Binding a Janibacter XRE family regulator with a nanobody

How can a binder cover a carboxylate and nearby hydrocarbon side chains at once? The charge needs polar partners to replace water, while the hydrocarbons need close packing. This is the problem at a largely helical site on a DNA-binding XRE family transcriptional regulator from Janibacter.

Target sequence: MLSDILASERARITLGQRIGLVLRRHRRECRHSQRDTAQELGWSRSALARAEVDASALALHKIEVLLSLTGHRLAIVPDTGATASSLGEDDDLAWGVPDLIARDAGGRRLPAASTVRFRPSTERLVDGRSIGHESPWVWTHPE

Starting nanobody: EVQLVESGGGVVQPGGSLRLSCVASRIILSNHVMAWYRQTPGNQRDWLATIFPNDEANYADSVKGRFTVSRDNAKNTVYLQMNSLRPEDTALYYCRDGRNSYWGQGTLVTVSS

Structure prediction before any mutation:
Amino acid sequence: MLSDILASERARITLGQRIGLVLRRHRRECRHSQRDTAQELGWSRSALARAEVDASALALHKIEVLLSLTGHRLAIVPDTGATASSLGEDDDLAWGVPDLIARDAGGRRLPAASTVRFRPSTERLVDGRSIGHESPWVWTHPE
Amino acid sequence: EVQLVESGGGVVQPGGSLRLSCVASRIILSNHVMAWYRQTPGNQRDWLATIFPNDEANYADSVKGRFTVSRDNAKNTVYLQMNSLRPEDTALYYCRDGRNSYWGQGTLVTVSS
């Protein structure tokens, strides 16, 4: 009866609420007040209190700090139910690496909605100059 | 057993500088939220600084501009550089591992003329 009720409630809570419960549990295990934890994180007390209820309104970088504090990290996993390894540096072939790191000659990032060409930055430059950035991939507009 | 060990405390004149170190055994600190605190007799520990896994840091107003926290992951060590020390900085200094809530034994800093 009680175990069934708890399982049902866990199934209903959102990810933001789960993150909030993780933070609350960690804080209480450390025997910290909300004020103490907020001080250590550089947050307002009210922001920490709201995060313990539901962390979904936090900026992503704050969620990452919160999870690092509590011994967790974010991962992107396939929606197939498989327990494939988290996408990371070694596993990110599913990410278009040129999409992430490619820059044009002026250091600009990939345009949001345009078709571009990619090439390694080690190829010959158009006018013989070095590319003005450190990215290994260069994008250009189509010819 | 996991231990945090602070060192680098000592006696220094007002306006002087010290660098404190915090070294961990049996755990890797590289992705931990780490903090420095200090305590005077009869008082609770006061928060001074926090360093995050991305090496960003926050400071208490009383030490901003004078103290700097840093990390050397190759040595599994967190530092507190203390400059422009004042007699009010005299205290026992502790590091804290925020992930596991571990504390060190403390290192004493005395600022006196």

All structures and binding effects here are predicted by computer, not measured in a laboratory. Numbering runs sequentially along each chain, without an antibody scheme. Substitutions are always in the binder, and each mutant is built on and compared with the reference, the best design so far.

1. If you make p.Val33Met + p.Thr50Asn + p.Phe52Arg + p.Arg96Gln, predicted binding drops sharply. In the reference, binder Val33 packs against target Leu69, and Phe52 against target Leu41 and Val65. Thr50 hydrogen-bonds to the backbone of target Glu40, whose carboxylate pairs with Arg96. The mutant has no reliable pose, but putting charge on a hydrophobic patch while removing a salt bridge is plausibly costly.

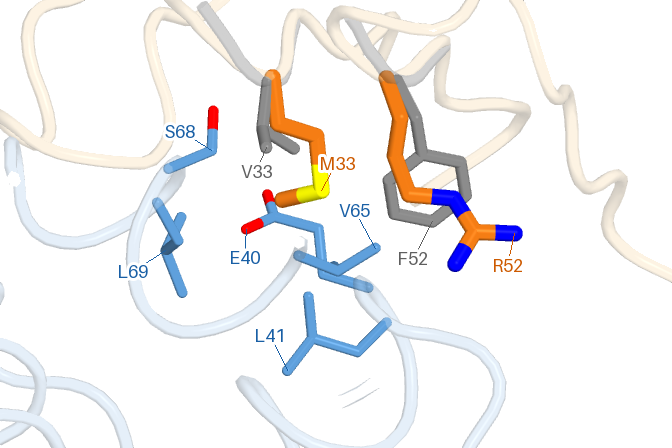
p.Phe52Arg and p.Val33Met on the reference pose, with old side chains gray, new ones orange, and target Glu40, Leu41, Val65 and Leu69 blue. Throughout, dashed lines are the polar contacts of just the one model drawn; the text goes by what most predictions agree on, which may be fewer bonds.

2. Mutant p.Phe52Val + p.Arg96Glu shows a large loss in computed affinity. No dependable pose emerges. Valine probably cannot span the leucine and valine that the ring covers, and glutamate would repel target Glu40 where arginine attracts it.

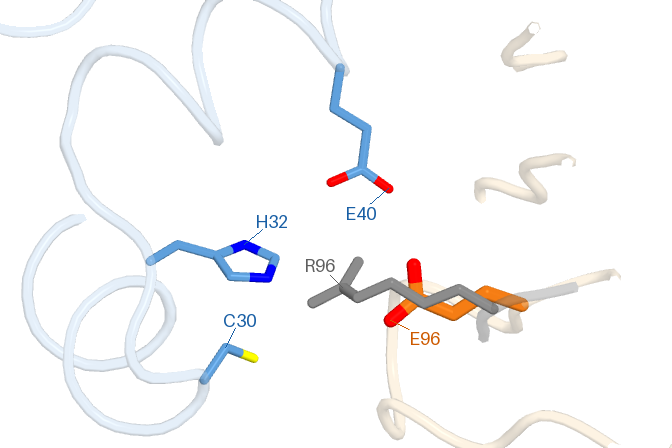
p.Arg96Glu with target Cys30, His32 and Glu40.

3. Assuming the binder acquires p.Phe52Tyr + p.Pro53Leu + p.Gly98Arg + p.Arg99Thr, the modelled complex is far less stable. In the reference, Pro53 grazes target Ser68, while the CDR3 residues Gly98 and Arg99 use their backbones to hydrogen-bond to target His26. Arg99 also reaches target Ser68 and Gly71. A bulky residue at 98 may disturb this loop, though the new placement is too uncertain to tell.

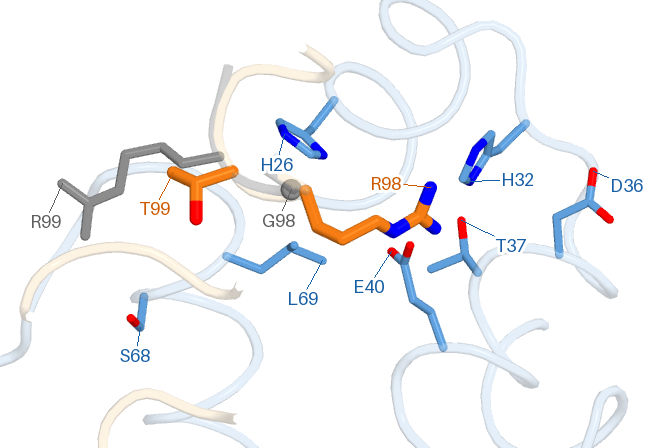
p.Gly98Arg and p.Arg99Thr on the reference pose, near target His26, Glu40 and Ser68.

4. Given p.Phe52Met + p.Arg99Phe, the binder is expected to bind much worse. The model finds no convincing arrangement. Methionine trades a flat ring for a flexible chain over target Leu41 and Val65, and phenylalanine cannot reproduce arginine's hydrogen bond to the target Ser68 backbone. Either could matter.

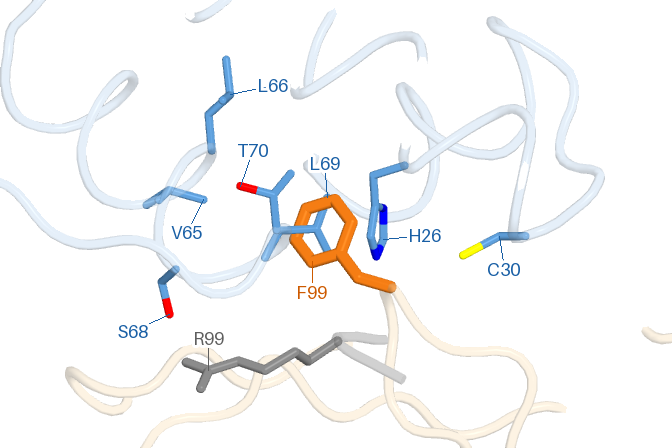
p.Arg99Phe on the reference pose, near target His26, Ser68 and Leu69.

5. After p.Val33Ala + p.Gly98Pro, predicted binding deteriorates greatly. The pose is unresolved. Alanine in CDR1 would offer less surface to target Leu69, while proline lacks an amide hydrogen and restricts the backbone that meets target His26.

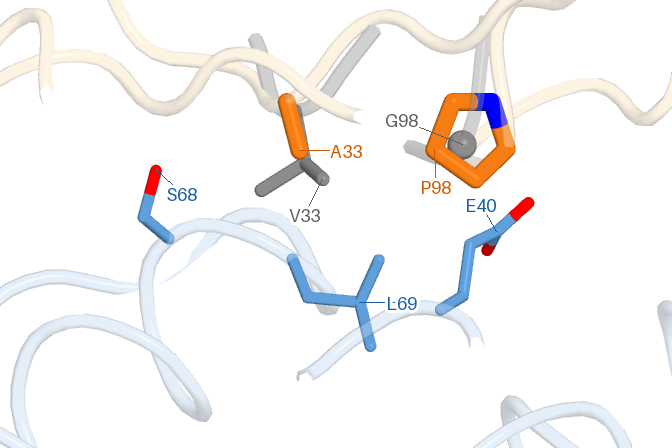
p.Gly98Pro and p.Val33Ala on the reference pose, near target Glu40, Ser68 and Leu69.

6. If you make p.Ala35Leu + p.Asn58His + p.Arg96Leu + p.Gly98Ser, predicted binding goes down. Leu35 still rests on target Glu40, and His58 keeps asparagine's hydrogen bond to the target Leu41 backbone while adding packing. Ser98 bonds to the backbone of target Leu69, replacing glycine's link to target His26. Leu96 loses both the Glu40 salt bridge and contact with target His32, and binder Ser101 leaves target Cys30. The missing charge pair is a likely, but unisolated, cause.

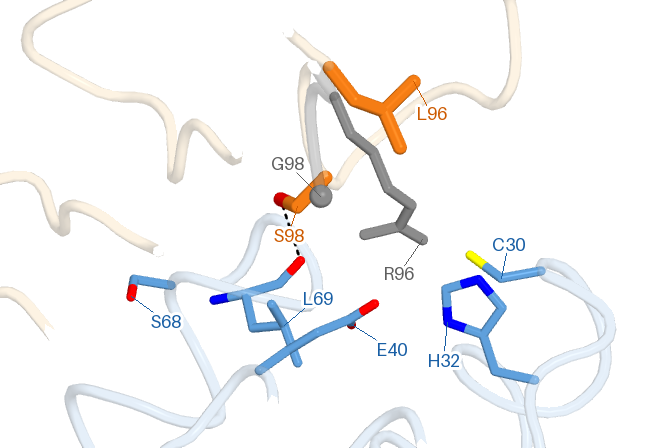
p.Gly98Ser and p.Arg96Leu with target His32, Glu40 and Leu69.

7. Mutant p.Ala35Thr + p.Arg96Glu shows a steep loss in computed affinity. It cannot be placed with confidence. Both original side chains touch target Glu40, so threonine may crowd it, and glutamate again sets like charges together.

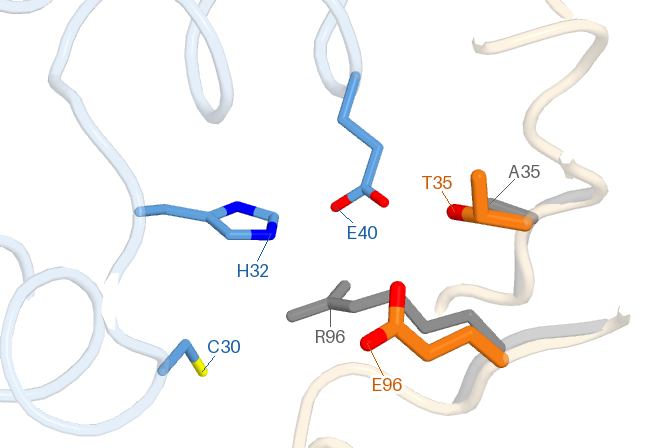
p.Arg96Glu and p.Ala35Thr on the reference pose, near target Cys30, His32 and Glu40.

8. Assuming the binder acquires p.Phe52Tyr + p.Asn58Tyr + p.Gly98Asn + p.Arg99Tyr, the predicted complex is much less stable. No trustworthy pose remains. These substitutions alter both the CDR2 contacts around target Leu41 and the CDR3 contacts at target His26, so the cause cannot be localized.

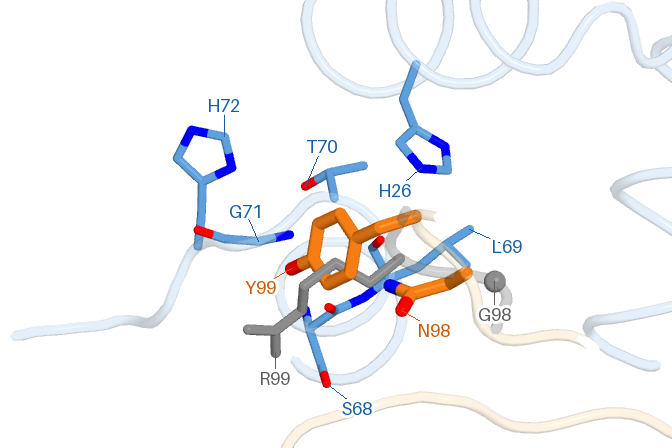
p.Arg99Tyr and p.Gly98Asn on the reference pose, near target His26, Ser68 and Gly71.

9. Given p.Pro53Ala + p.Gly98Asp, the binder is predicted to bind far worse. Its placement is uncertain. Proline hardly touches the target but may brace CDR2, and aspartate could bring negative charge too close to target Glu40.

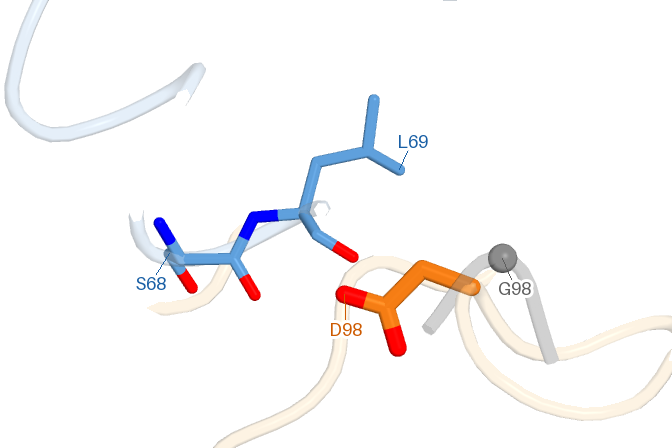
p.Gly98Asp on the reference pose, near target Ser68 and Leu69.

10. After p.Val33Trp + p.Asn58Ala, modelled binding deteriorates severely. No clear pose is found. Tryptophan may overfill the space beside target Leu69, and alanine has no side-chain group to hydrogen-bond to the target Leu41 backbone.

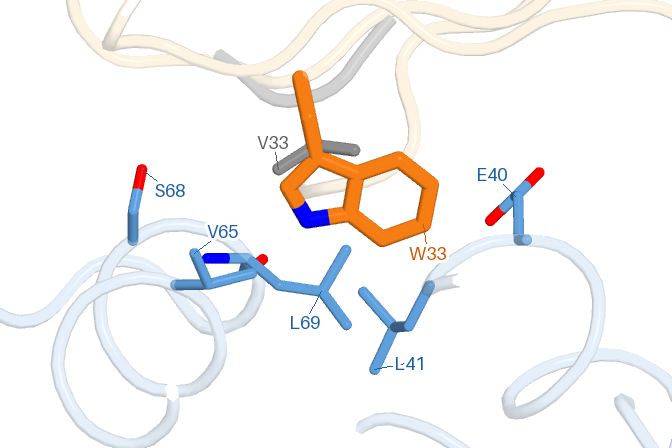
p.Val33Trp on the reference pose, near target Leu41, Val65 and Leu69.

11. If you make p.Gly98Ser + p.Asn100Asp, predicted binding goes up. Ser98 keeps the backbone bond to target His26 and adds a hydrogen bond to target Glu40, a natural partner for a hydroxyl. Position 100 has no lasting contact before or after. Binder Val33 and Pro53 settle against target Ser68 as Asn31 and Arg99 give up their bonds to it, and binder Glu56 bonds to target His61.

The serine is an attractive explanation, but it is not tested alone, and it makes different contacts in mutant 6, which lacks Arg96. This mutant becomes the reference, with both substitutions carried forward.

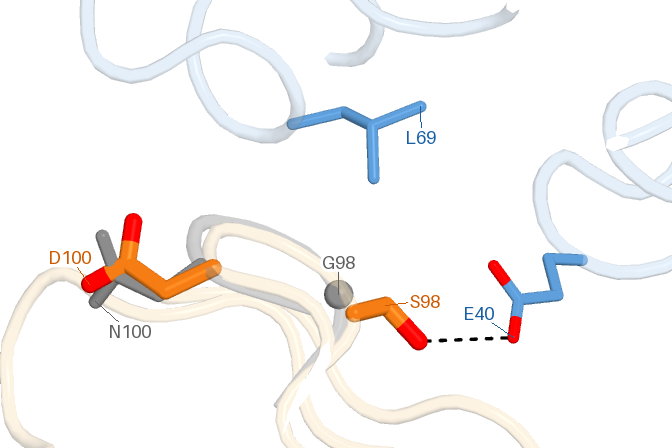
p.Gly98Ser and p.Asn100Asp with target Glu40 and Leu69.

12. Mutant p.Ile28Asp + p.Asn31Tyr + p.Ala57Thr + p.Ser101Asn shows a gain in computed affinity. Asn101 lies against target Cys30, as serine does. Tyr31 loses a marginal contact with target Ser68, and positions 28 and 57 make no persistent contact in either form. The contacts do not explain the gain. All four substitutions pass into the new reference.

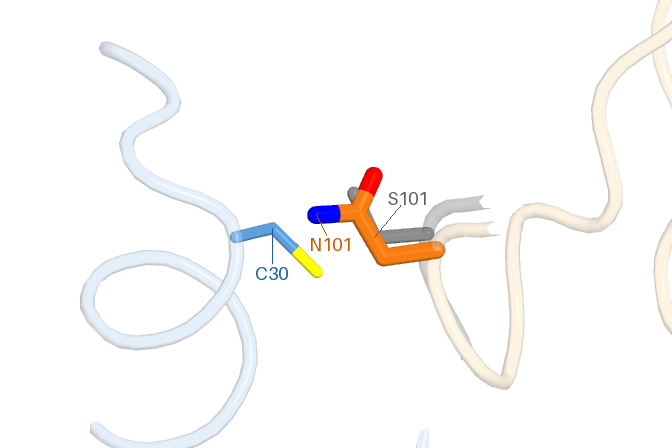
p.Ser101Asn with target Cys30.

13. Assuming the binder acquires p.Val33Ile + p.Thr50Tyr, the modelled complex is far less stable. The pose becomes unreliable. Isoleucine is a modest enlargement against target Ser68 and Leu69, whereas tyrosine probably cannot fit where threonine's short hydroxyl reaches the target Glu40 backbone.

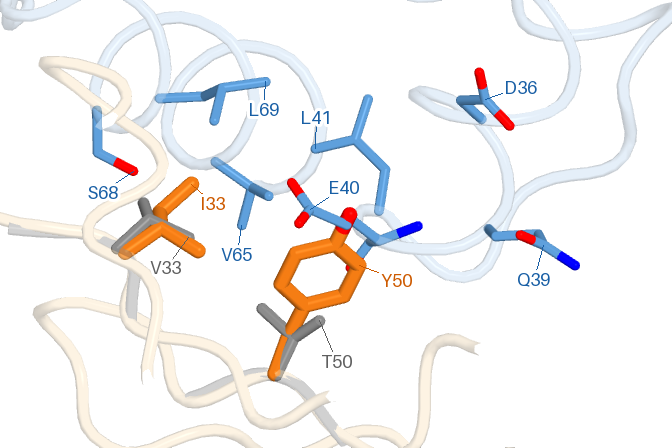
p.Thr50Tyr and p.Val33Ile on the reference pose, near target Glu40, Ser68 and Leu69.

14. Given p.Glu56Val + p.Arg99Tyr, the binder is expected to bind much worse. Val56 loses glutamate's now faint contacts with target His61 and Val65. Tyr99 keeps the backbone bond to target His26 and the packing at target Gly71, but exchanges target Leu69 for Thr70. Binder Val33 leaves target Ser68, while Arg96 and Asn101 gain contacts. These small shifts hardly account for so large a loss.

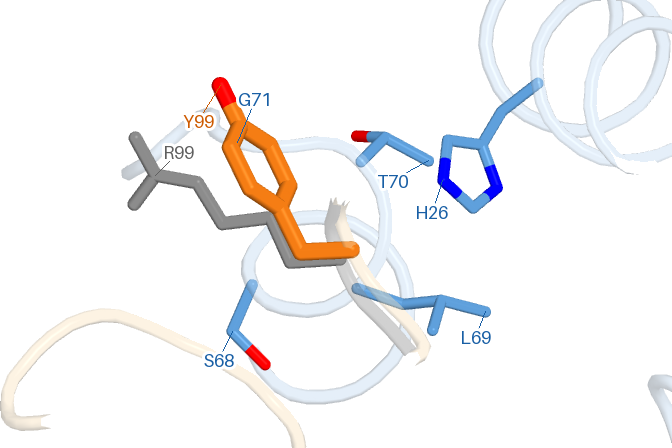
p.Arg99Tyr with target His26, Leu69, Thr70 and Gly71.

15. After p.Thr50Asp + p.Arg99Lys, predicted binding deteriorates sharply. There is no credible pose. Aspartate would put a carboxylate against target Glu40, and lysine keeps arginine's charge but may pack differently on target Leu69 and Gly71. The reference stands.

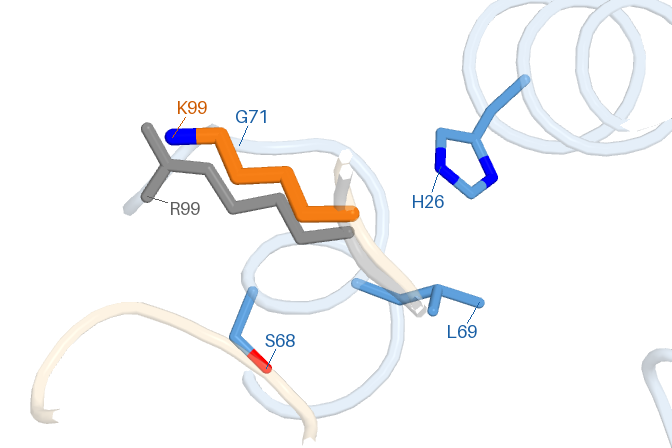
p.Arg99Lys on the reference pose, near target His26, Leu69 and Gly71.

The best design is mutant 12, carrying p.Ile28Asp + p.Asn31Tyr + p.Ala57Thr + p.Gly98Ser + p.Asn100Asp + p.Ser101Asn. It is predicted to bind far better than the starting nanobody, although its modelled interface is only moderately certain.

Final nanobody: EVQLVESGGGVVQPGGSLRLSCVASRIDLSYHVMAWYRQTPGNQRDWLATIFPNDETNYADSVKGRFTVSRDNAKNTVYLQMNSLRPEDTALYYCRDSRDNYWGQGTLVTVSS

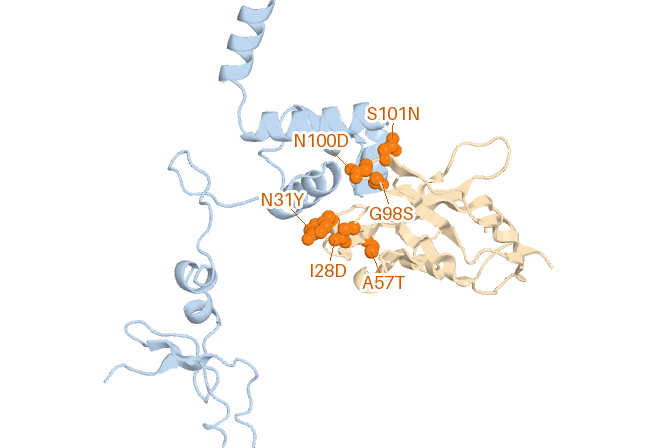
The final complex, with the target pale blue, the binder pale orange and substituted side chains as orange spheres.

The predictions favor surrounding target Glu40 with complementary binder groups: positive Arg96, hydroxyls from Tyr37 and Ser98, Thr50 at its backbone, and framework Trp47 packed alongside. They favor hydrophobic cover from Phe52 over target Leu41 and Val65, and from compact Val33 over target Leu69. At the edges, binder Asn58 bonds to the target Leu41 backbone, the backbone at 98 and 99 holds target His26, and Arg99 packs against target Leu69 and Gly71.

They disfavor acidic residues at binder 50, 96 or 98, bulk at 33, 50 or 98, and replacing Phe52, Arg96 or Arg99. Because every mutant combines substitutions, each of these preferences remains an inference.